Point Mutations in a Minibinder Against a Phage Protein

The target was a putative recombination, repair and ssDNA binding protein from unclassified Caudoviricetes.

Target sequence: MRIMARTKKRCYRYVSEEKKSKLEQQIEKLIEEWEKDALFPDDVDAEIKRVPILHNKYYARLLRLRRKLFELNQAYEELEFKKHLFYTGRGTPEEYKANPQNYTIPKGELPLWMKADRDLKNLKFQIDCWKEIEKALNEIIDQINGRIFKLRGILEAQKFRMAVN

Starting binder sequence: MDYDNSEIKTARDLLKALFFHRDLGRVSEDYANSIVARLESGEDTAEIILEAKDAFERGLQRALDEFERILFGS

Modelled complex:
């Protein structure tokens, strides 16, 4: 739960007020779904069969998210190049109409201007939001993987009780 | 940080929003180039802003739908 609360806090901090409710609804949906899936039912035999299904469910999401992160990192590199051109005077006339830049930035100052760029920062924050969700999915998958050991312990305890009685 | 499309009132506002949405993949480069060309040709800026706002909102909705597809499938 603390992990999901951190994910919500980080993602919501970097989203506009009008888009916040849609992103919030999707993150809440993921949390609610995991809370239901995390319930440990009384039927151990059914749960043993369910664990691979749960693993596949959340692992498929993780793989799609990693593909998305790969695409976003590539987009970041492309934007970084466009901004490098912009700050060194090689932008388009329309880019300068939108954001006036009256002089060429000295080469030694270029990293500072790039780090401060709003569009690069916004894309980086989007990437970081997806990375926080990736961390949450990894932790969910770890819990699912650990469930097998809990089920074995329950089966062993059931065998013991039946042997005594 | 996202962009508030309701505050697009001038050609400068439009260009800032246009490049922001293009760079985030919410509209295509070809679409952005077409908007720039229409502004350069002197087409009515107010009409272009209205159309572009709709395109930006559709692009954002596609991004949110992708978010849902990644997390919840199909």
């Amino acid at each position: 739960m603390r992990i999901m609360a951190r994910t919500k806090k980080r993602c919501y901090r970097y989203v506009s007020e009008e888009k916040k409710s849609k992103l919030e609804q999707q993150i809440e949906k993921l949390i609610e779904e995991w809370e239901k899936d995390a319930l440990f039912p009384d039927d151990v035999d059914a749960e043993i069969k369910r664990v691979p299904i749960l693993h596949n469910k959340y692992y498929a999401r993780l793989l799609r998210l990693r593909r998305k992160l790969f695409e976003l990192n590539q987009a970041y590199e492309e934007l970084e190049f466009k901004k490098h051109l912009f700050y060194t005077g090689r932008g388009t006339p329309e880019e300068y109409k939108a954001n006036p830049q009256n002089y060429t930035i000295p080469k030694g100052e270029l990293p500072l201007w790039m780090k401060a760029d709003r569009d690069l920062k916004n894309l980086k924050f989007q990437i970081d939001c997806w990375k926080e969700i990736e961390k949450a999915l990894n932790e969910i998958i770890d819990q699912i993987n650990g469930r097998i050991f809990k089920l074995r312990g329950i089966l062993e305890a059931q065998k013991f009780r039946m042997a005594v009685n | 940080m996202d962009y508030d499309n309701s505050e697009i009132k001038t050609a400068r506002d439009l260009l800032k929003a246009l490049f922001f949405h293009r760079d985030l993949g919410r509209v295509s480069e070809d679409y952005a180039n077409s908007i720039v060309a229409r502004l350069e040709s002197g087409e009515d800026t107010a009409e272009i802003i209205l159309e572009a706002k709709d395109a930006f909102e559709r692009g954002l909705q596609r991004a949110l739908d992708e978010f849902e597809r990644i997390l919840f499938g199909s």

All structures and effects on binding described here were computed predictions, plausible perhaps, but not measured.

The first mutant, R22G, removed a helix 1 arginine that lay near the like charge of target Lys82. With R22G, the predicted association seemed to deteriorate, so the starting design remained the incumbent, the best design so far and the parent of the next mutant. No reliable binding mode emerged; glycine may have loosened the helix, or the arginine may have been useful despite its neighbor.

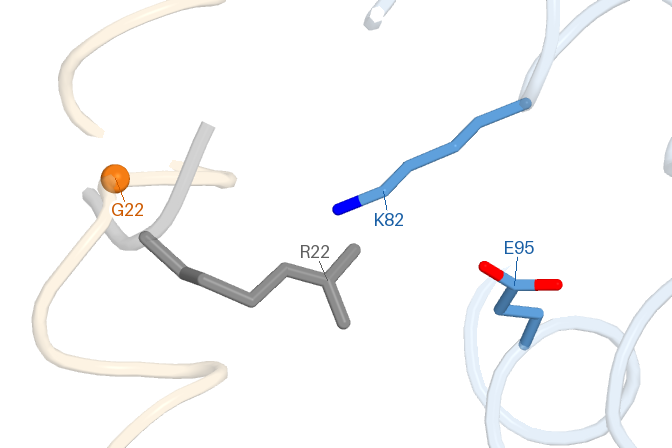
R22G laid onto the incumbent's pose near target Lys82 and Glu95, with the old side chain gray, the new one orange and target residues blue. Only one of the repeated predictions is pictured each time, with dashes for its possible hydrogen bonds; the description keeps to bonds found in a majority of the models.

G73E altered a glycine in the binder's tail that grazed target Arg64. The change seemed to do nothing for predicted binding and was not kept. Glu73 made a backbone hydrogen bond to that arginine, and hydrogen bonds formed elsewhere to target Gln26 and Gln126, but lost packing against target Leu79 and Glu94 may have offset them.

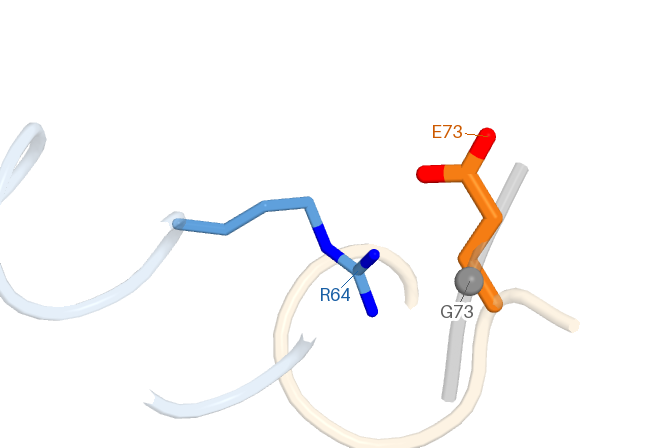
G73E beside target Arg64.

D2Q and V36R together changed a loop aspartate that brushed target Lys19 and a helix 2 valine that rested on target Glu94. Against the incumbent, the pair was predicted to bind more weakly. The complex was too uncertain to explain the loss, and neither mutation was tested alone.

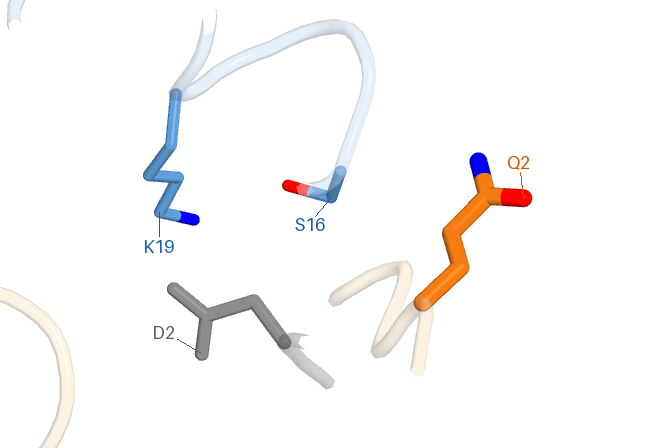
D2Q overlaid on the incumbent's pose, with target Ser16 and Lys19.

R22K exchanged the arginine near target Lys82 for another positive residue. With the incumbent as the baseline, it lowered predicted affinity. No dependable contacts could be read, but since both lysine and glycine fell short, arginine's reach or its guanidinium group probably mattered beyond charge alone.

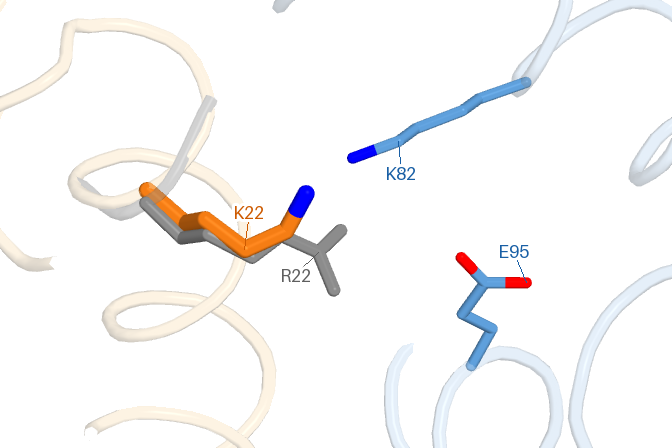
R22K overlaid on the incumbent's pose, with target Lys82 and Glu95.

L64K replaced a helix 3 leucine that lay against target Lys22 and shared a backbone hydrogen bond with target Gln26. Introduced into this binder, it was a predicted improvement, and the mutant became the incumbent. Lys64 only skimmed target Lys22, while binder Leu71 gained packing against target Ile133 and binder Leu60 left target Lys19. The helix may have shifted to seat its far end better.

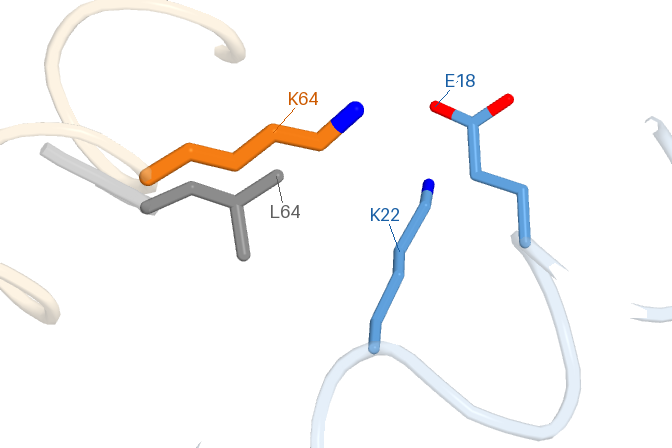
L64K beside target Glu18 and Lys22.

L15E put an acid in helix 1, where leucine had contacted target Lys97 and Ala98. This binder was a far weaker predicted hit than the incumbent. Its placement became uncertain, perhaps because a carboxylate could not replace nonpolar contact with an alanine methyl group and a lysine's hydrocarbon stem.

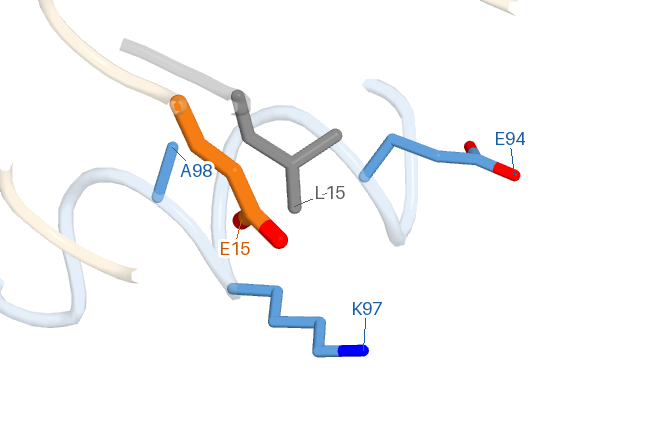
L15E with target Glu94, Lys97 and Ala98.

I70A shortened a helix 3 isoleucine that nestled among target Arg64, Leu65, Lys68 and Trp130 and made a backbone hydrogen bond to the arginine. With I70A, the modelled association deteriorated sharply. No convincing complex remained, suggesting that alanine was too small to fill the site.

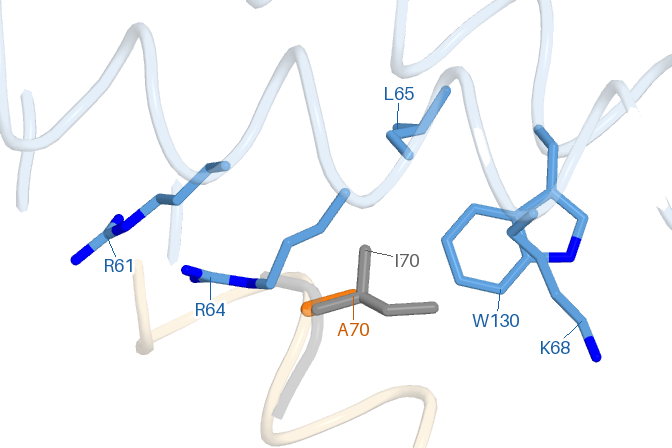
I70A superimposed on the incumbent's pose, among target Arg61, Arg64, Leu65, Lys68 and Trp130.

F72R replaced the phenylalanine at the end of helix 3, which lay across target Gln26, Lys29 and Leu30. The change seemed to hurt predicted binding badly. The binder had no clear position, plausibly because it had lost the ring's packing and brought a positive charge toward target Lys29.

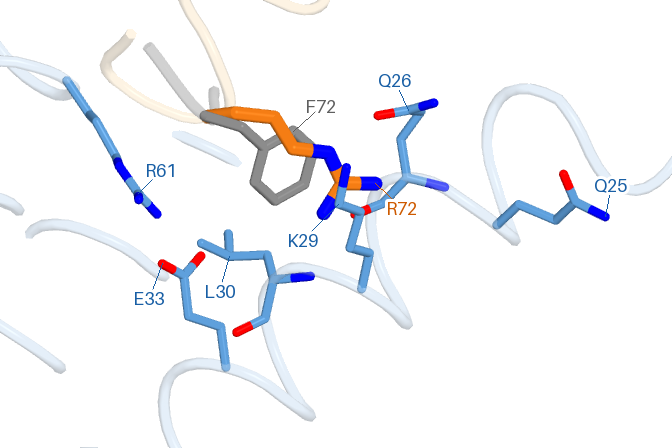
F72R superimposed on the incumbent's pose, near target Gln26, Lys29, Leu30 and Glu33.

K64I and E66S were made together in helix 3. Binder Lys64 had lightly touched target Lys22, while binder Glu66 had packed and formed a salt bridge with target Lys68, close to target Glu71. Compared with the incumbent, the mutant was computed to bind far more weakly. Its geometry was unreliable. Losing the salt bridge or returning a hydrophobic residue to position 64 could each have contributed.

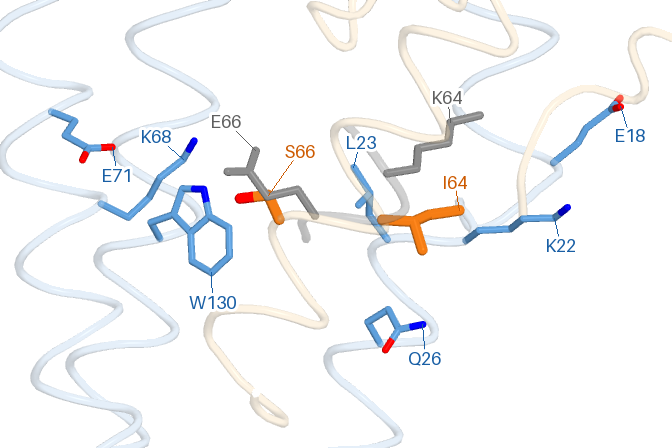
K64I and E66S with target residues including Lys22, Gln26, Lys68 and Glu71.

L71E changed a helix 3 leucine that pressed against target Trp130 and Ile133, with a backbone hydrogen bond to target Arg61. Relative to the incumbent, it greatly lowered predicted affinity. No credible arrangement was found, probably because burying a carboxylate against nonpolar side chains is costly.

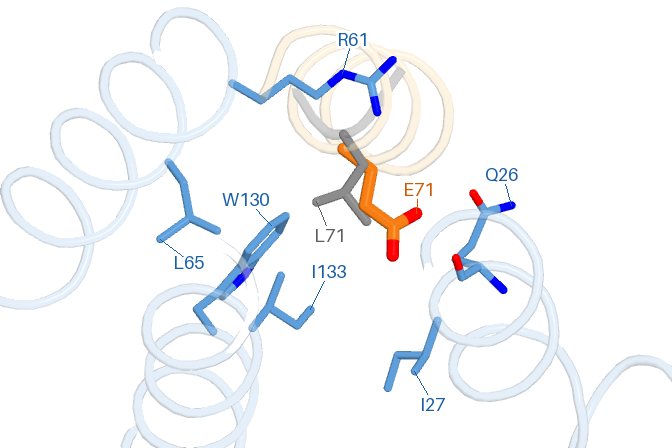
L71E laid onto the incumbent's pose, near target Arg61, Leu65, Trp130 and Ile133.

R26N altered a binder loop arginine at the fringe of target Gln126. In this binder it was a neutral change for predicted binding and was set aside. Asn26 made no lasting contact, and binder Glu29 lost its salt bridge to target Lys82, suggesting that neither interaction contributed much.

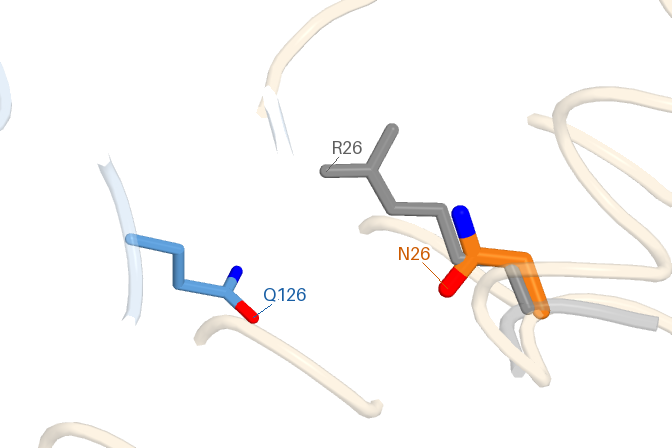
R26N beside target Gln126.

I70R placed a long, charged side chain where isoleucine had sat among target Arg64, Leu65, Lys68 and Trp130. The resulting binder was a much weaker predicted hit than the incumbent. As with alanine, no trustworthy complex emerged. The site apparently needed nonpolar bulk, and its basic rim may also have repelled arginine.

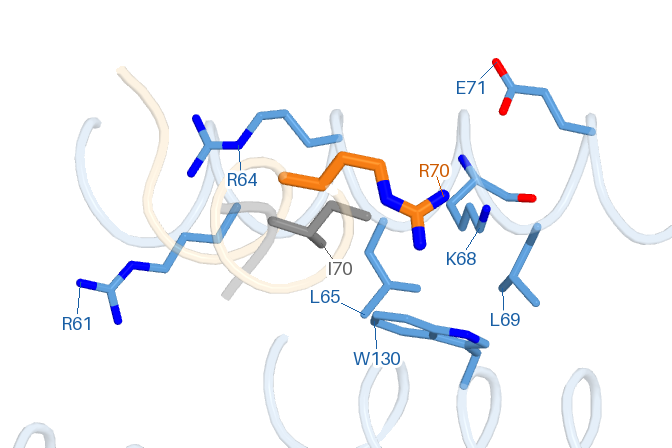
I70R laid onto the incumbent's pose, near target Arg64, Leu65, Lys68 and Trp130.

E47D shortened a helix 3 glutamate that had no persistent contact with the target. With E47D, the predicted association seemed to hold, and the incumbent stayed. Asp47 likewise made no regular contact, as might be expected of a conservative exchange away from the interface.

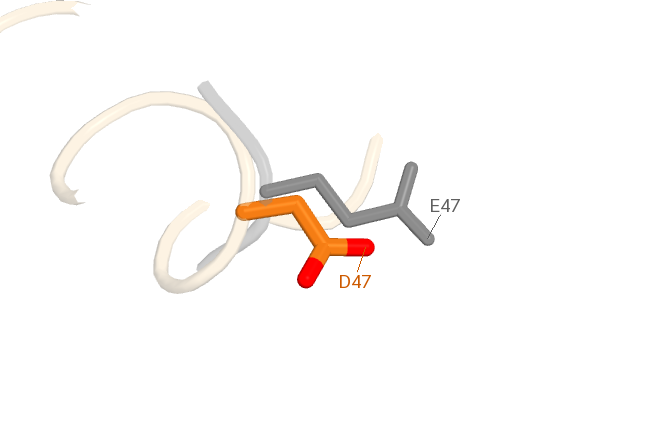
E47D, with no target residue near enough to draw.

R22P put proline in place of the helix 1 arginine near target Lys82. The change seemed to hurt severely in the prediction. The binding mode was again unresolved. Proline lacks the amide hydrogen that helical bonding requires, so it probably added a distorted helix to the cost of losing arginine.

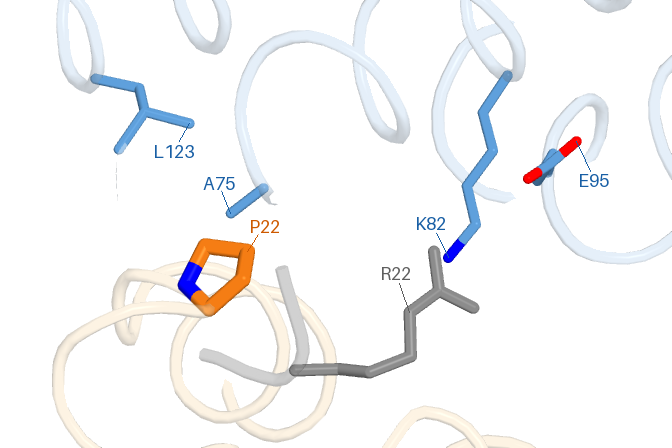
R22P overlaid on the incumbent's pose, with target Ala75, Lys82, Glu95 and Leu123.

L15Y and V36I enlarged the helix 1 leucine touching target Lys97 and Ala98 and the helix 2 valine touching target Glu94. Against the incumbent, predicted binding was stronger, and both mutations were carried forward. Tyr15 kept the leucine's contacts and also reached target Glu94, on which Ile36 still rested. Binder Glu40 gained a salt bridge to target Lys97, although binder Asp23 lost its packing with target Leu79 and binder Glu29 its bridge to target Lys82. Larger uncharged side chains may have covered this patch more fully, but neither mutation could be credited alone.

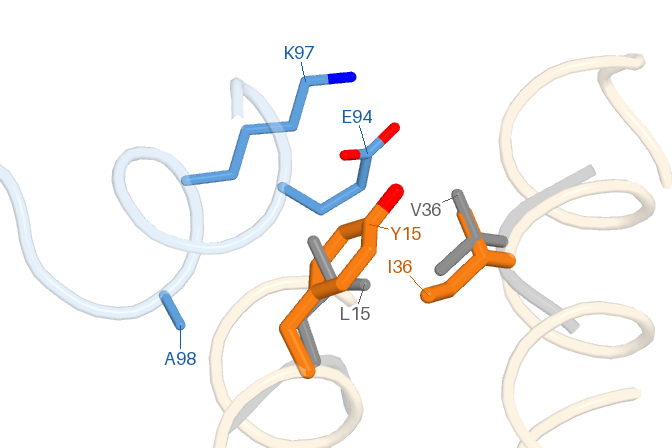
L15Y and V36I with target Glu94, Lys97 and Ala98.

D23N neutralized a helix 1 aspartate in marginal contact with target Ala75, Leu79 and Lys82. Taking the incumbent as the baseline, it raised predicted affinity and was retained. Asn23 packed against target Leu79 and Asp119 and hydrogen bonded to the latter. An amide can donate a hydrogen bond to a carboxylate that another acid would repel, which likely explained the gain. Binder Glu29 also regained its salt bridge, while binder Arg12 and Phe20 lost packing with target Ala98 and Asn122, respectively.

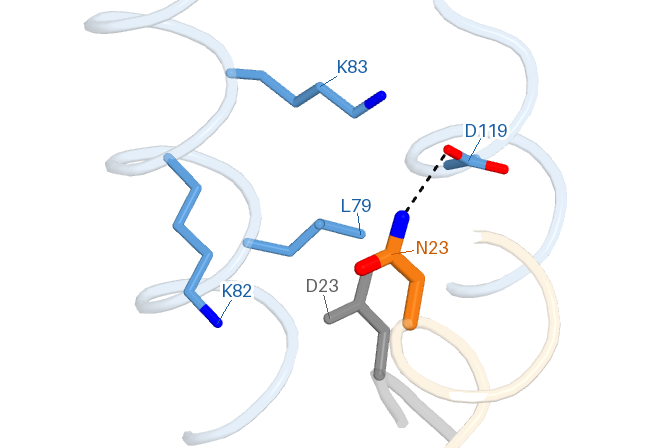
D23N among target Leu79, Lys82, Lys83 and Asp119.

E40K was paired with F72R. Binder Glu40, in helix 2, had bridged to target Lys97 near the like charge of target Glu94, and binder Phe72 had covered target Gln26, Lys29 and Leu30. The double mutant was a far weaker predicted hit than the incumbent and could not be placed with confidence. F72R had been very damaging alone in an earlier background and could account for this, leaving the effect of E40K unknown.

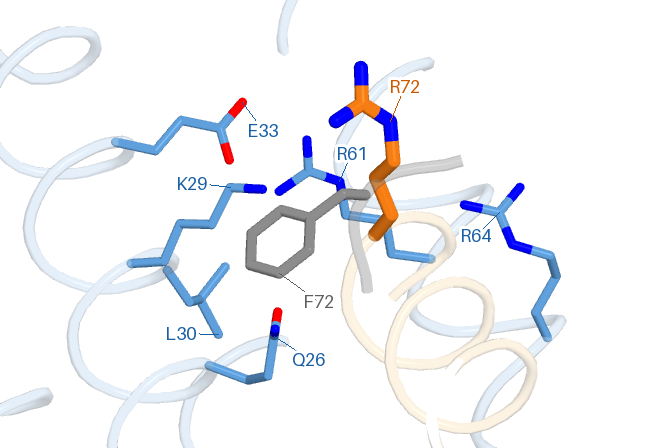
F72R overlaid on the incumbent's pose, near target Gln26, Lys29, Leu30 and Arg61.

F19R replaced a helix 1 phenylalanine lying against target Glu94, Glu95 and Ala98. Introduced into this binder, it was a major setback for predicted binding. Arg19 formed a salt bridge with target Asp119 and a hydrogen bond with target Asn99, but it approached the positive target Lys83, and binder Asn23 lost its hydrogen bond to target Asp119. The new polar contacts apparently could not repay that disruption and the loss of the ring's packing.

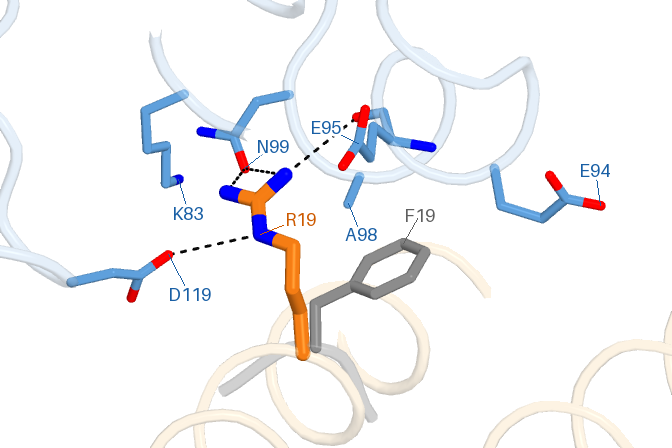
F19R with target Lys83, Glu94, Glu95, Ala98, Asn99 and Asp119.

F19I substituted a smaller, branched hydrophobic residue for the same ring on target Glu94, Glu95 and Ala98. With F19I, the predicted association seemed to improve, and the mutant became the incumbent. Ile19 kept contact with target Glu95 and Ala98, and binder Glu40 no longer lay close to target Glu94. Binder Met1 and Asp2 gained backbone hydrogen bonds to target Asn122 and Arg118, respectively, and binder Phe20 settled against that arginine. A compact nonpolar residue may have preserved the useful packing while letting its neighbors fit better.

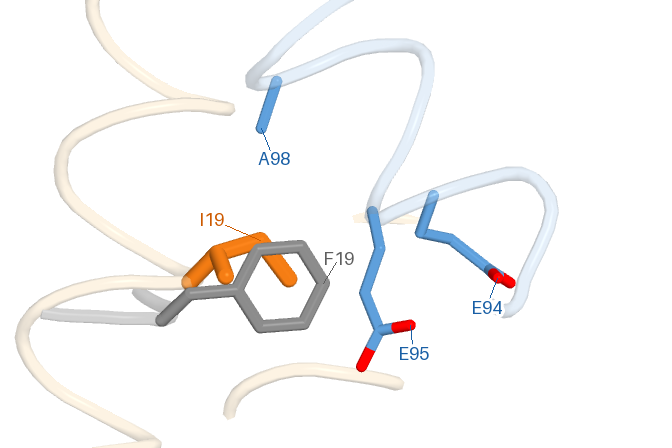
F19I with target Glu94, Glu95 and Ala98.

The best design overall carried L15Y, F19I, D23N, V36I and L64K. It was predicted to bind far better than the starting design, through a confidently modelled interface.

Final binder sequence: MDYDNSEIKTARDLYKALIFHRNLGRVSEDYANSIIARLESGEDTAEIILEAKDAFERGLQRAKDEFERILFGS

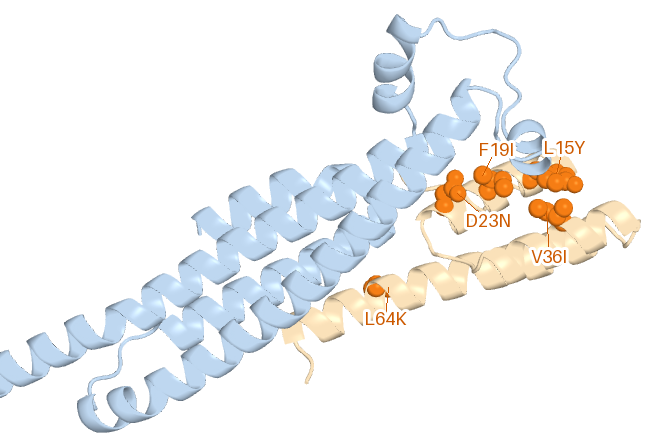
The whole final complex, with the target pale blue, the binder pale orange and side chains that differ from the start as orange spheres.

The predictions favored a binder that held the target in two main regions. At the end of helix 3, they called for bulky nonpolar side chains: Ile70 against target Leu65 and Trp130, Leu71 against target Trp130 and Ile133, and Phe72 against target Gln26, Lys29 and Leu30. Binder Phe67 shared this surface but was never varied. At the edges, binder Glu66 and Glu68 paired with target Lys68 and Lys29, and lysine was preferred to leucine at binder position 64.

In helices 1 and 2, the predictions favored uncharged packing on the target stretch from Glu94 to Ala98, supplied by Ile19 and by Tyr15 and Ile36 as a pair. They also favored a neutral hydrogen bond donor at position 23, facing target Asp119, and arginine at position 22, which in the final model formed a salt bridge with target Glu95. The changes to avoid were an acid at binder position 15 or 71, arginine at 19, 70 or 72, a small side chain at 70, and replacement of Arg22, above all by proline.